# Designing a minibinder against a Nocardioides nuclear transport factor 2 family protein

The target is a nuclear transport factor 2 family protein from Nocardioides sp., or possibly one domain of it.

Target sequence: MLTDPHSIVVDTLGRLQRALVGKDVDAAVECFVPDGALFGSGVGEDAHGRAELVRAFALVVDRGLSPQWDLDDSYVRLQEGSIWFVADATVAVDVLGRRTRRRRFKMSGSLRGGGGYYRFELFNGLNPILSAGLHLVG

Starting minibinder sequence: MPRKGSKYNEEDFEYSFGVFVRLFDWFRKGKISKRKAGKFMKFLAENIEEAEELYKEFKKMMKEYR

Modelled complex:
Amino acid sequence: MLTDPHSIVVDTLGRLQRALVGKDVDAAVECFVPDGALFGSGVGEDAHGRAELVRAFALVVDRGLSPQWDLDDSYVRLQEGSIWFVADATVAVDVLGRRTRRRRFKMSGSLRGGGGYYRFELFNGLNPILSAGLHLVG
Amino acid sequence: MPRKGSKYNEEDFEYSFGVFVRLFDWFRKGKISKRKAGKFMKFLAENIEEAEELYKEFKKMMKEYR
């Protein structure tokens, strides 16, 4: 079960989603390795390392954004102790209790194992959350 | 997964270009090895048709970088 790369990707995304739904910035940051990176939607929204990840996820939580994403298709590869993935996902975002329509977006990244579970080294899939939230609130 | 067929997808290109820029920046800053950055861009290009030419340019830029 936990040895299937596809399931590991789904589980890891699920943990991040649950952290954001729960407004738990620390839990969201713990989904990443300490030197992990997040590619954001625009200027100044990239994060590298714990301090920047805390600020990025605090912004998401402060704006009341929580993702609802489902992987549609994924391609995964075990590479040098990491799991690499590229996926199409169907995403909606809840913004203060209001849900955007579902849209398809690309996601990609890499996961590193350790301590009994996997964490993101890199995650490039936050853009839909920030973009969708802007539409609903303003 | 990778889109096959006749239509070019601008969103997939823009997504892939965003990854390209950030991976190259990481490489320049010493945060990712040349080998790993190149392999990740290759993996992206194998799975996103619009990333194929970006991967070729990525390799060229990395060879020219000092």

All structures and binding outcomes here are computational predictions, and none has been measured.

## 1. E11G/K39D

E11G/K39D is predicted to be harmless, with no gain, so the starting design remains the parent, the design on which each candidate is built. On the binder's first helix, E11 loses its salt bridge to target R103. On the second, K39 loses its bridge to target E80, although aspartate still touches target W84. Neither bridge appears essential.

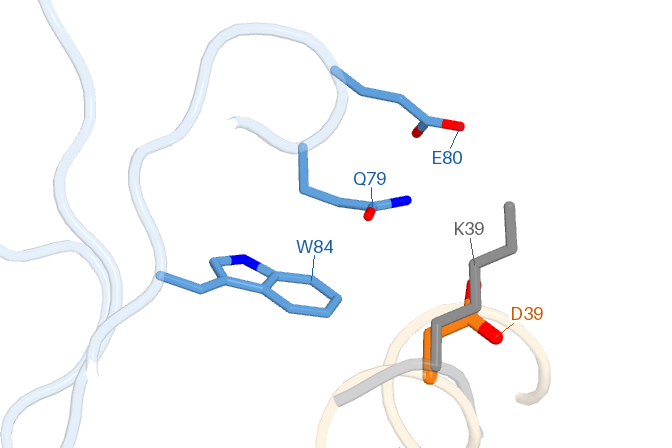
K39D beside target Q79, E80 and W84, with the old side chain in gray, the new one in orange and target residues in blue. Here and below, any dashes link polar atoms that lie close in one sampled model; the text follows the consensus of the predictions, so the two can differ.

## 2. R35Y/K39L

The R35Y/K39L candidate is expected to be a weaker binder and is set aside. In the parent, both second-helix residues form salt bridges with target E80, and K39 also lies against target W84. The replacements are uncharged, but the candidate cannot be placed reliably on the target, so the contacts do not show which edit hurts or why.

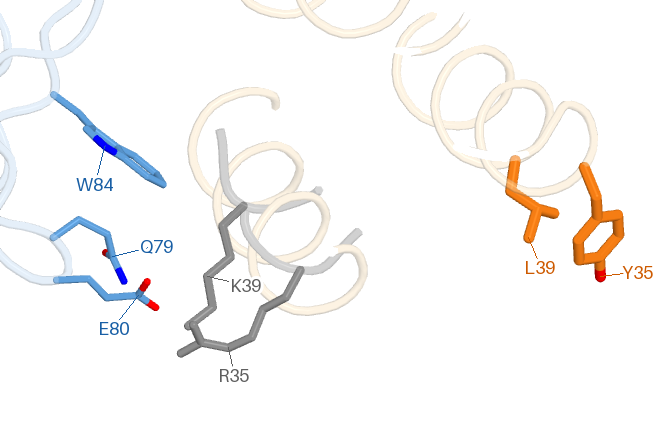
R35Y/K39L laid onto the parent's pose, near target Q79, E80 and W84.

## 3. F43H/I48L

F43H/I48L is predicted to be harmful. Binder F43, on the second helix, rests on a patch of target strands made of V76, R77, W84, F85 and V86. Binder I48, in the following loop, touches target V86 and K106. Histidine is smaller and more polar than phenylalanine and may suit this largely hydrophobic patch less well, but the new pose is uncertain and I48L could also contribute.

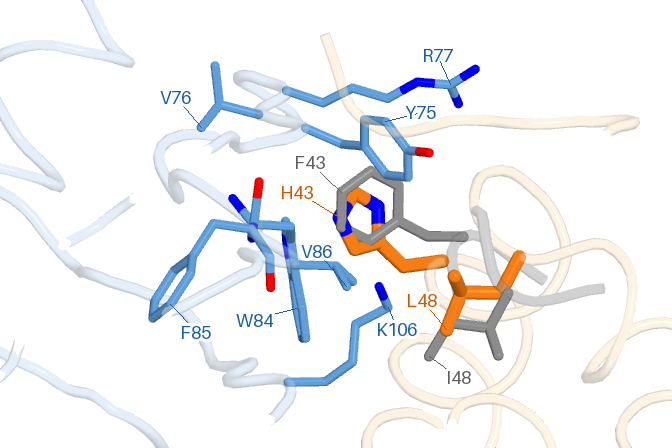
F43H/I48L with target Y75, V76, R77, W84, F85, V86 and K106.

## 4. F40W

With F40W alone, the design is expected to bind more weakly. Binder F40 reaches from the second helix to target W84, G109 and L122. Because glycine has no side chain, a ring can lie close to the strand there. Tryptophan may be too bulky for that space, although there is no trustworthy pose to confirm it.

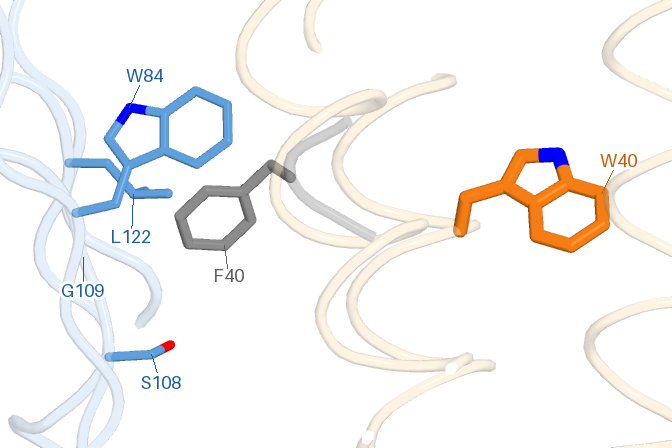
F40W laid onto the parent's pose, among target W84, S108, G109 and L122.

## 5. R22Y/F40Y

Together, R22Y/F40Y are predicted to be harmful. Binder R22, on the first helix, leans against target F39 and pairs with target D46. Tyrosine removes its charge, while F40Y adds a hydroxyl to a ring with nonpolar neighbours. Burying that hydroxyl could be costly, but the new contacts are unresolved and the two effects cannot be separated.

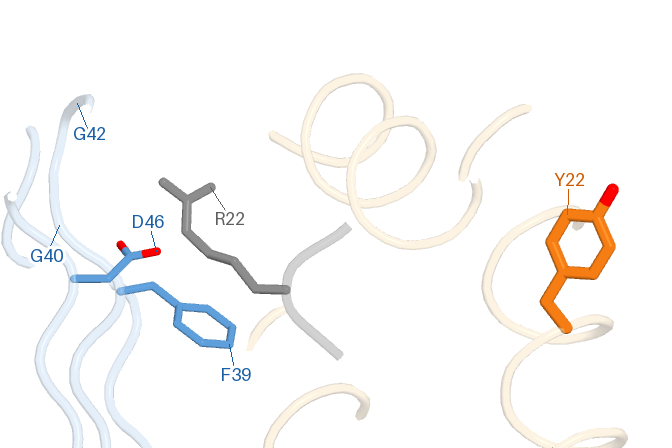
R22Y laid onto the parent's pose, near target F39, G40, G42 and D46.

## 6. F43D

F43D is expected to give a much weaker binder. The ring that covers target W84, F85 and V86 becomes a short, negatively charged side chain, and no dependable binding pose emerges. The likely cost is twofold: hydrophobic contact is lost, and a charge would have to shed water to enter the patch. Nearby target R77 does not seem to compensate.

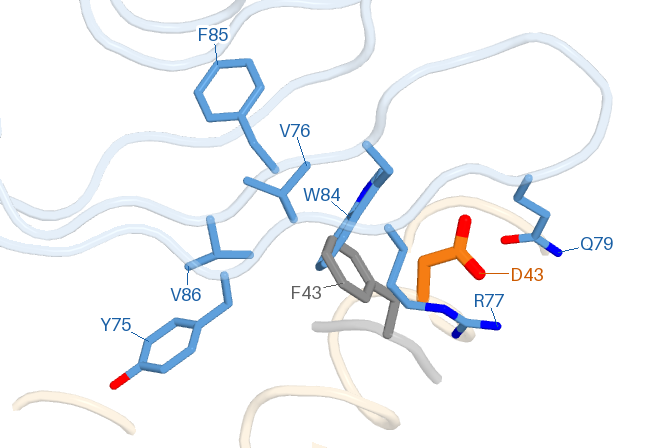
F43D with the target residues around it, including R77, W84, F85 and V86.

## 7. F43Q

The prediction for F43Q is harmful, and the starting design is still the parent. Glutamine is neutral and longer than aspartate, but it offers no aromatic face to target W84, F85 and V86. Its placement is again uncertain. The result suggests that avoiding a charge at binder position 43 is not enough, and that the hydrophobic ring itself matters.

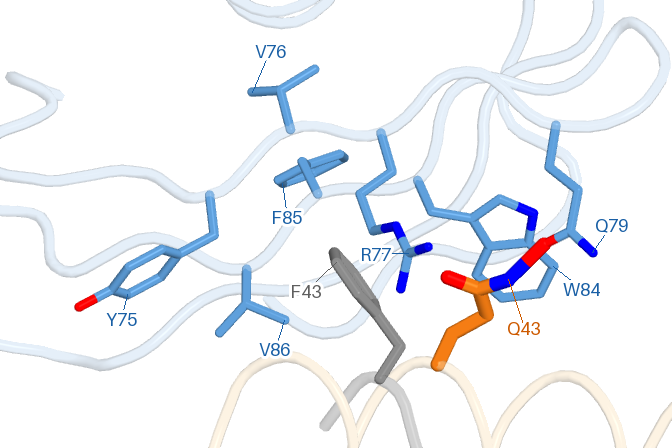
F43Q near target residues including V76, R77, W84, F85 and V86.

## 8. R22S/K36F

R22S/K36F is predicted to be helpful, and this candidate becomes the parent. Binder S22 keeps contact with target F39, replaces the salt bridge to target D46 with a hydrogen bond, and adds another to the backbone of target G40. On the second helix, binder K36 lies against target W84 and pairs with E121, but also sits near the target's positive R112. Phenylalanine removes both charge interactions and contacts target W84 and L122, a plausible hydrophobic match.

Elsewhere, binder V19 and F40 now reach target F39 and binder V21 reaches target G42, while F40 loses touch with target L122. Either edit, or both, could account for the gain.

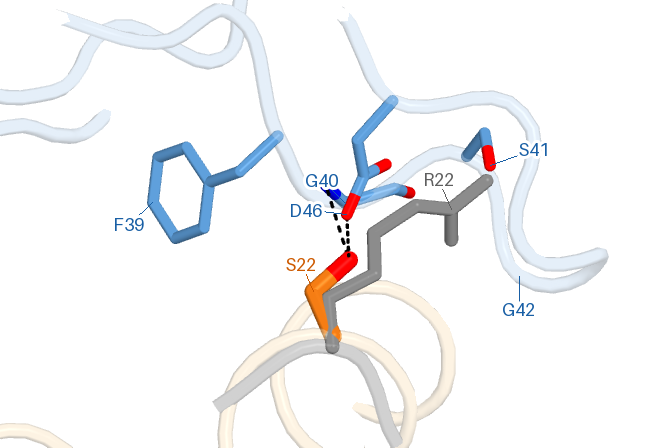
R22S beside target F39, G40, S41, G42 and D46.

## 9. W26S

The W26S candidate is expected to be a much stronger binder and is carried forward. Binder W26, on the first helix, touches target A37, F39, D46 and L122, whereas serine simply hydrogen-bonds to target H48. Binder F40 regains target L122 and adds S108. Meanwhile, binder V19, V21 and S22 give up their new contacts with target F39, G42 and G40, respectively.

One reading is that the bulky tryptophan keeps F40 from settling against the strands. A side chain can touch many residues and still be a poor fit.

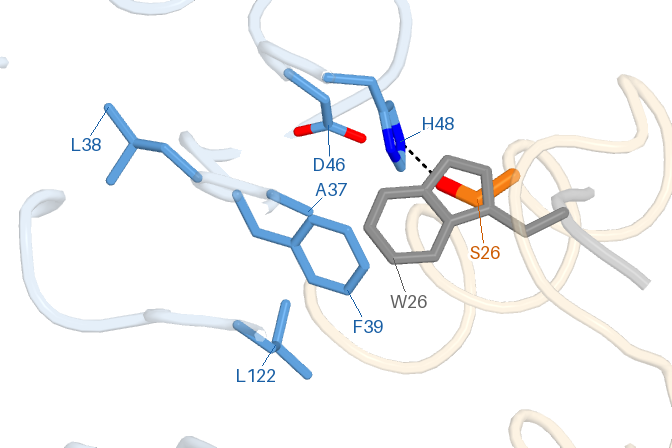
W26S with target A37, L38, F39, D46, H48 and L122.

## 10. R3L

R3L is predicted to make no real difference and is not kept. Position 3 lies in the binder's N-terminal loop, where neither arginine nor leucine holds a lasting contact with the target. That probably explains why exchanging a charge for a hydrophobic group matters so little.

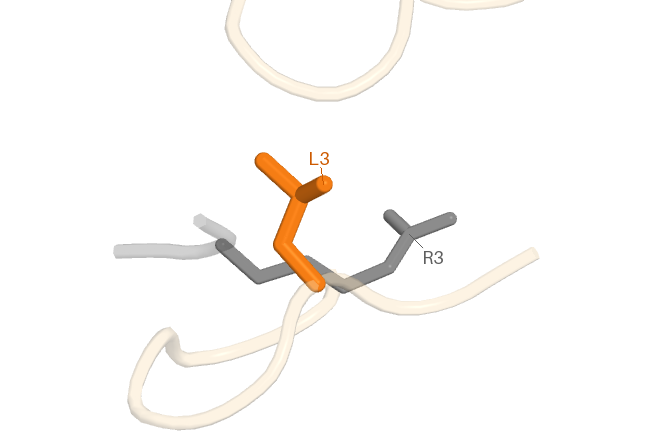
R3L, with no target residue close enough to be drawn.

## 11. E11R/L44T

With E11R/L44T, a weaker binder is expected. The salt bridge from binder E11 to target R103 becomes a meeting of two positive charges, although arginine also touches target F105 and hydrogen-bonds to the backbone of target R104. On the second helix, binder L44 grazes target V86 and S108, and threonine grazes only V86. Candidate 1 tolerates losing this bridge, so the new repulsion or the polar, less helix-friendly threonine is a likelier cause.

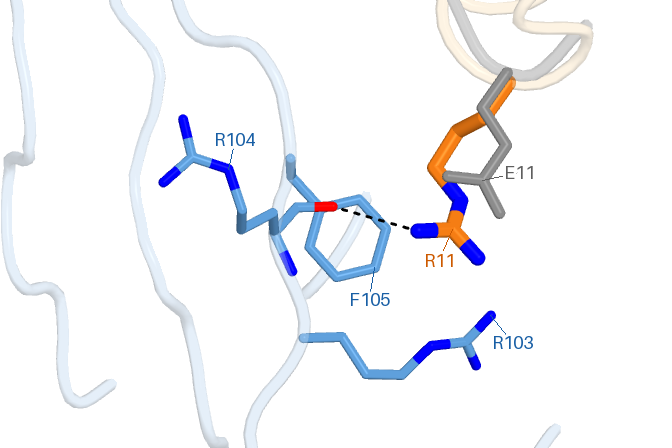
E11R next to target R103, R104 and F105.

## 12. M62L

M62L is predicted to be harmless but brings no benefit, so the parent stays. This conservative exchange is on the binder's third helix, and neither side chain engages the target consistently.

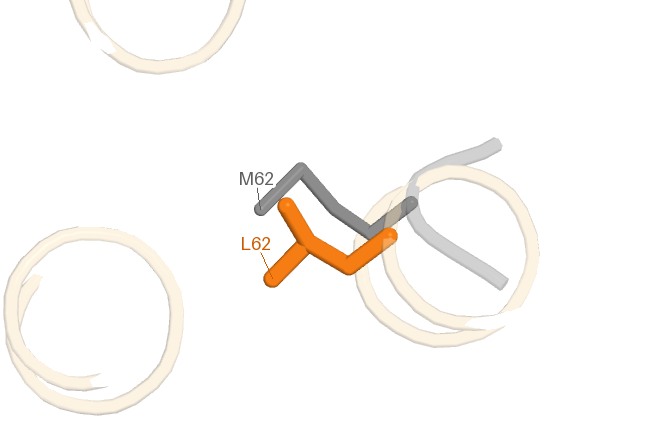
M62L, with no target residue near enough to appear.

## 13. K39Q

The K39Q candidate is expected to bind about as well as the parent and is not adopted. In this parent, binder K39 touches target W84 without bridging to target E80, and glutamine preserves that contact. As in candidate 1, a positive charge here seems dispensable.

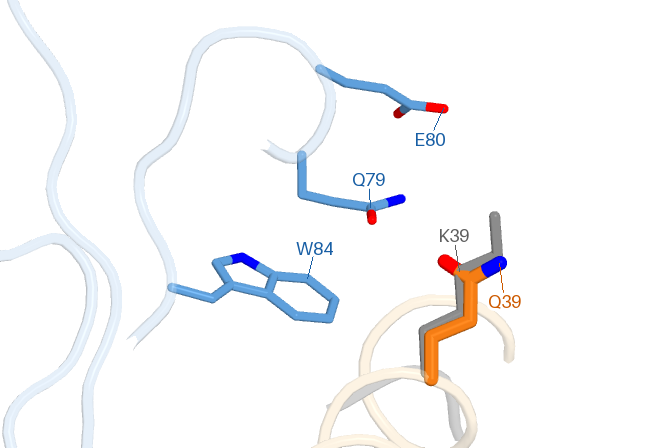
K39Q beside target Q79, E80 and W84.

## 14. V21A/F40L

V21A/F40L is predicted to be very harmful. Binder F40 spans target W84, S108, G109 and L122, but leucine reaches only W84. On the first helix, V21A removes just a glancing contact with target V43. The larger loss points to F40L, though the pair does not isolate it. Leucine is hydrophobic, yet it may lack the reach and flat face this site needs.

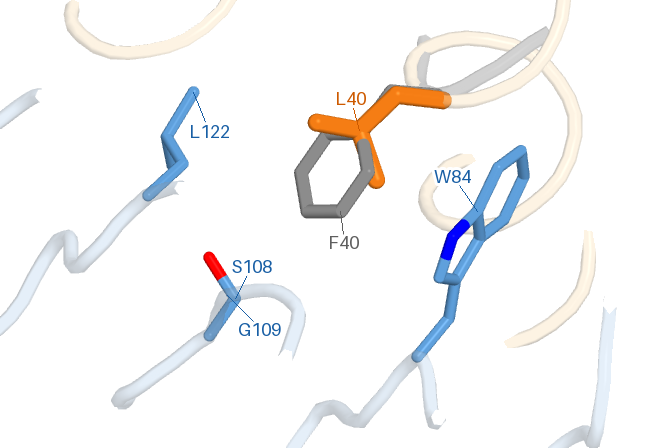
F40L among target W84, S108, G109 and L122.

## 15. R35E/E49P

R35E/E49P is expected to make a stronger binder, and both edits pass into the new parent. The contacts do not explain why. Binder position 35 trades a salt bridge with target E80 for a like charge beside it, while position 49 has no persistent target contact before or after. Proline might help define the start of the third helix, but that is conjecture, and neither edit is tested alone.

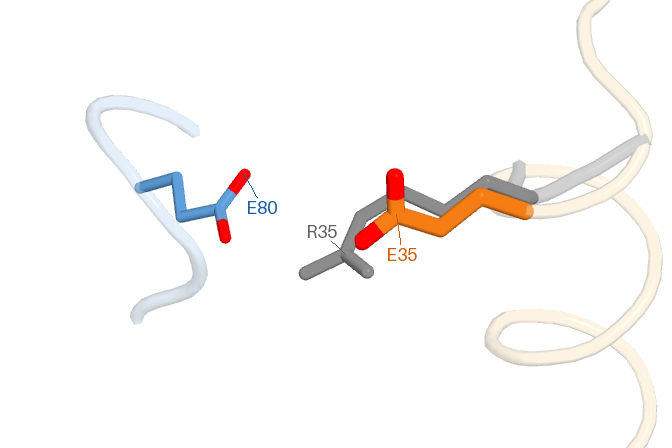
R35E next to target E80.

## 16. F43L/N47W

For F43L/N47W, the expectation is a much weaker binder. Binder L43 keeps target W84, F85 and V86 but exchanges R77 for Y75. At the end of the second helix, W47 retains asparagine's contacts with target Y75 and V86 and adds D73, S74, A87 and D88. Binder E46 also gains a hydrogen bond to target Y75. The wider footprint may hide a poorer fit, caused by the missing ring at 43, the added bulk at 47, or both.

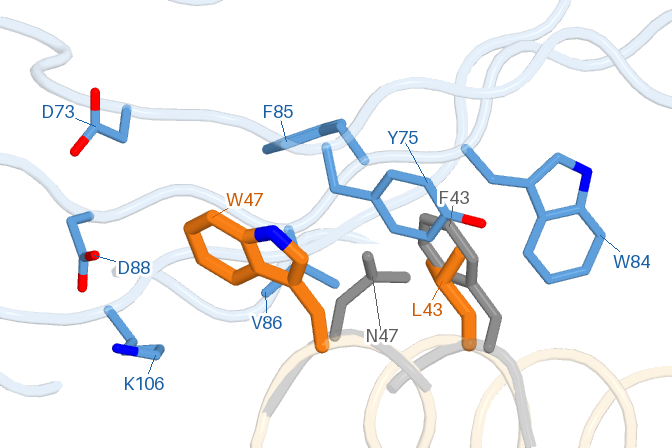
F43L/N47W with target D73, Y75, W84, F85, V86, D88 and K106.

## 17. P2K/R3L

P2K/R3L is predicted to be harmless, with no advantage, and the parent is retained. Neither N-terminal loop position holds on to the target before or after. Binder E35 no longer sits close to target E80, but easing that like-charge approach brings no evident gain.

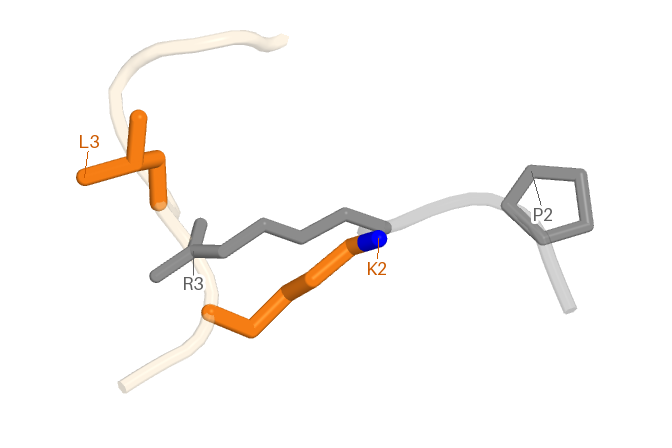
P2K/R3L, with the parent laid onto the new pose and no target residue close enough to be drawn.

## 18. F43N

F43N is predicted to be very harmful. In the parent, binder F43 lies against target R77, W84, F85 and V86, and with asparagine the complex cannot be modelled with confidence. A short polar amide probably cannot cover this patch, in keeping with the other replacements at this position.

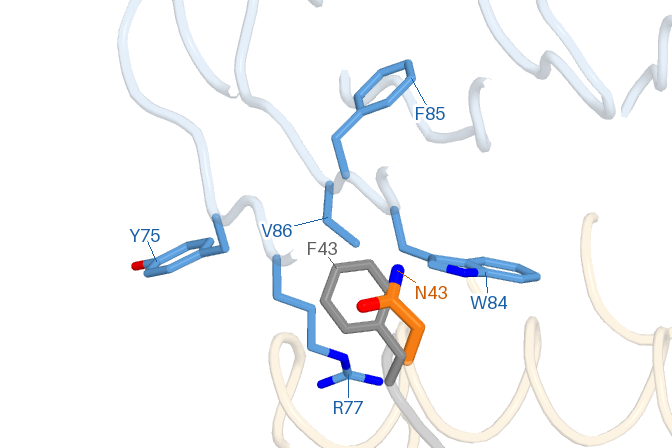
F43N near target Y75, R77, W84, F85 and V86.

## 19. S22D/I48W

The S22D/I48W candidate is expected to bind much more weakly and is dropped. Binder D22 still touches target F39 and gains a hydrogen bond to the backbone of target G40, but serine's bond to target D46 gives way to neighbouring negative charges. Binder W48 keeps target K106 and loses V86.

Elsewhere, binder Y15 picks up target N127 but loses its contact with M107 and its hydrogen bonds to S108. Repulsion, bulk or both may be shifting the binder enough to disturb an unedited residue.

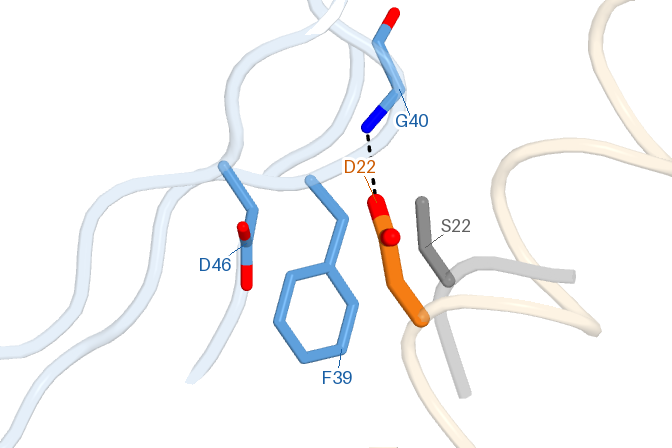
S22D beside target F39, G40 and D46.

## The resulting design and what the target favors

The best design is candidate 15, which carries R22S/W26S/R35E/K36F/E49P. It is expected to be a much stronger binder than the starting design, and its interface is predicted with confidence.

Final sequence: MPRKGSKYNEEDFEYSFGVFVSLFDSFRKGKISKEFAGKFMKFLAENIPEAEELYKEFKKMMKEYR

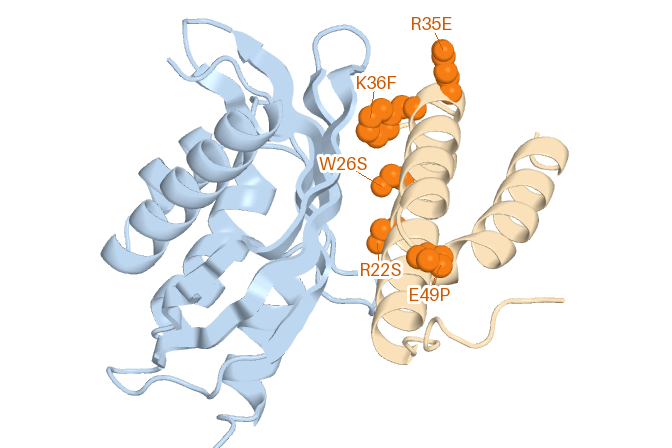
The final complex, with the target in pale blue, the binder in pale orange and the side chains that differ from the start as orange spheres.

The predictions favor a row of phenylalanines on the binder's second helix, lying across the target's strands around W84. Binder F40 covers target S108, G109 and L122, and binder F43 covers target F85 and V86. Every candidate that replaces either is predicted to bind more weakly, with single edits arguing against extra bulk at 40 and polar or charged residues at 43. Binder F36 extends the row, although its benefit is seen only together with R22S.

On the first helix, the predictions favor small, neutral hydrogen-bonding residues facing the target's loop: binder S22 toward D46 and, most clearly, binder S26 toward H48. The final model also retains binder Y15 against target M107, S108 and N124, and salt bridges from binder D12 and E46 to target K106 and R77, respectively. None of these three binder residues is tested by an edit.

Paired edits suggest avoiding a positive charge at binder position 11, a negative one at 22, and tryptophan at 47 or 48, where N47 and I48 already meet target V86. Charge pairing alone is an unreliable guide, since binder E35 is accommodated beside target E80. Binder positions 2, 3 and 62 tolerate the changes tried, and 39 accepts aspartate or glutamine. Above all, the predictions favor keeping F40 and F43 seated on the strands, with a small polar residue at 26.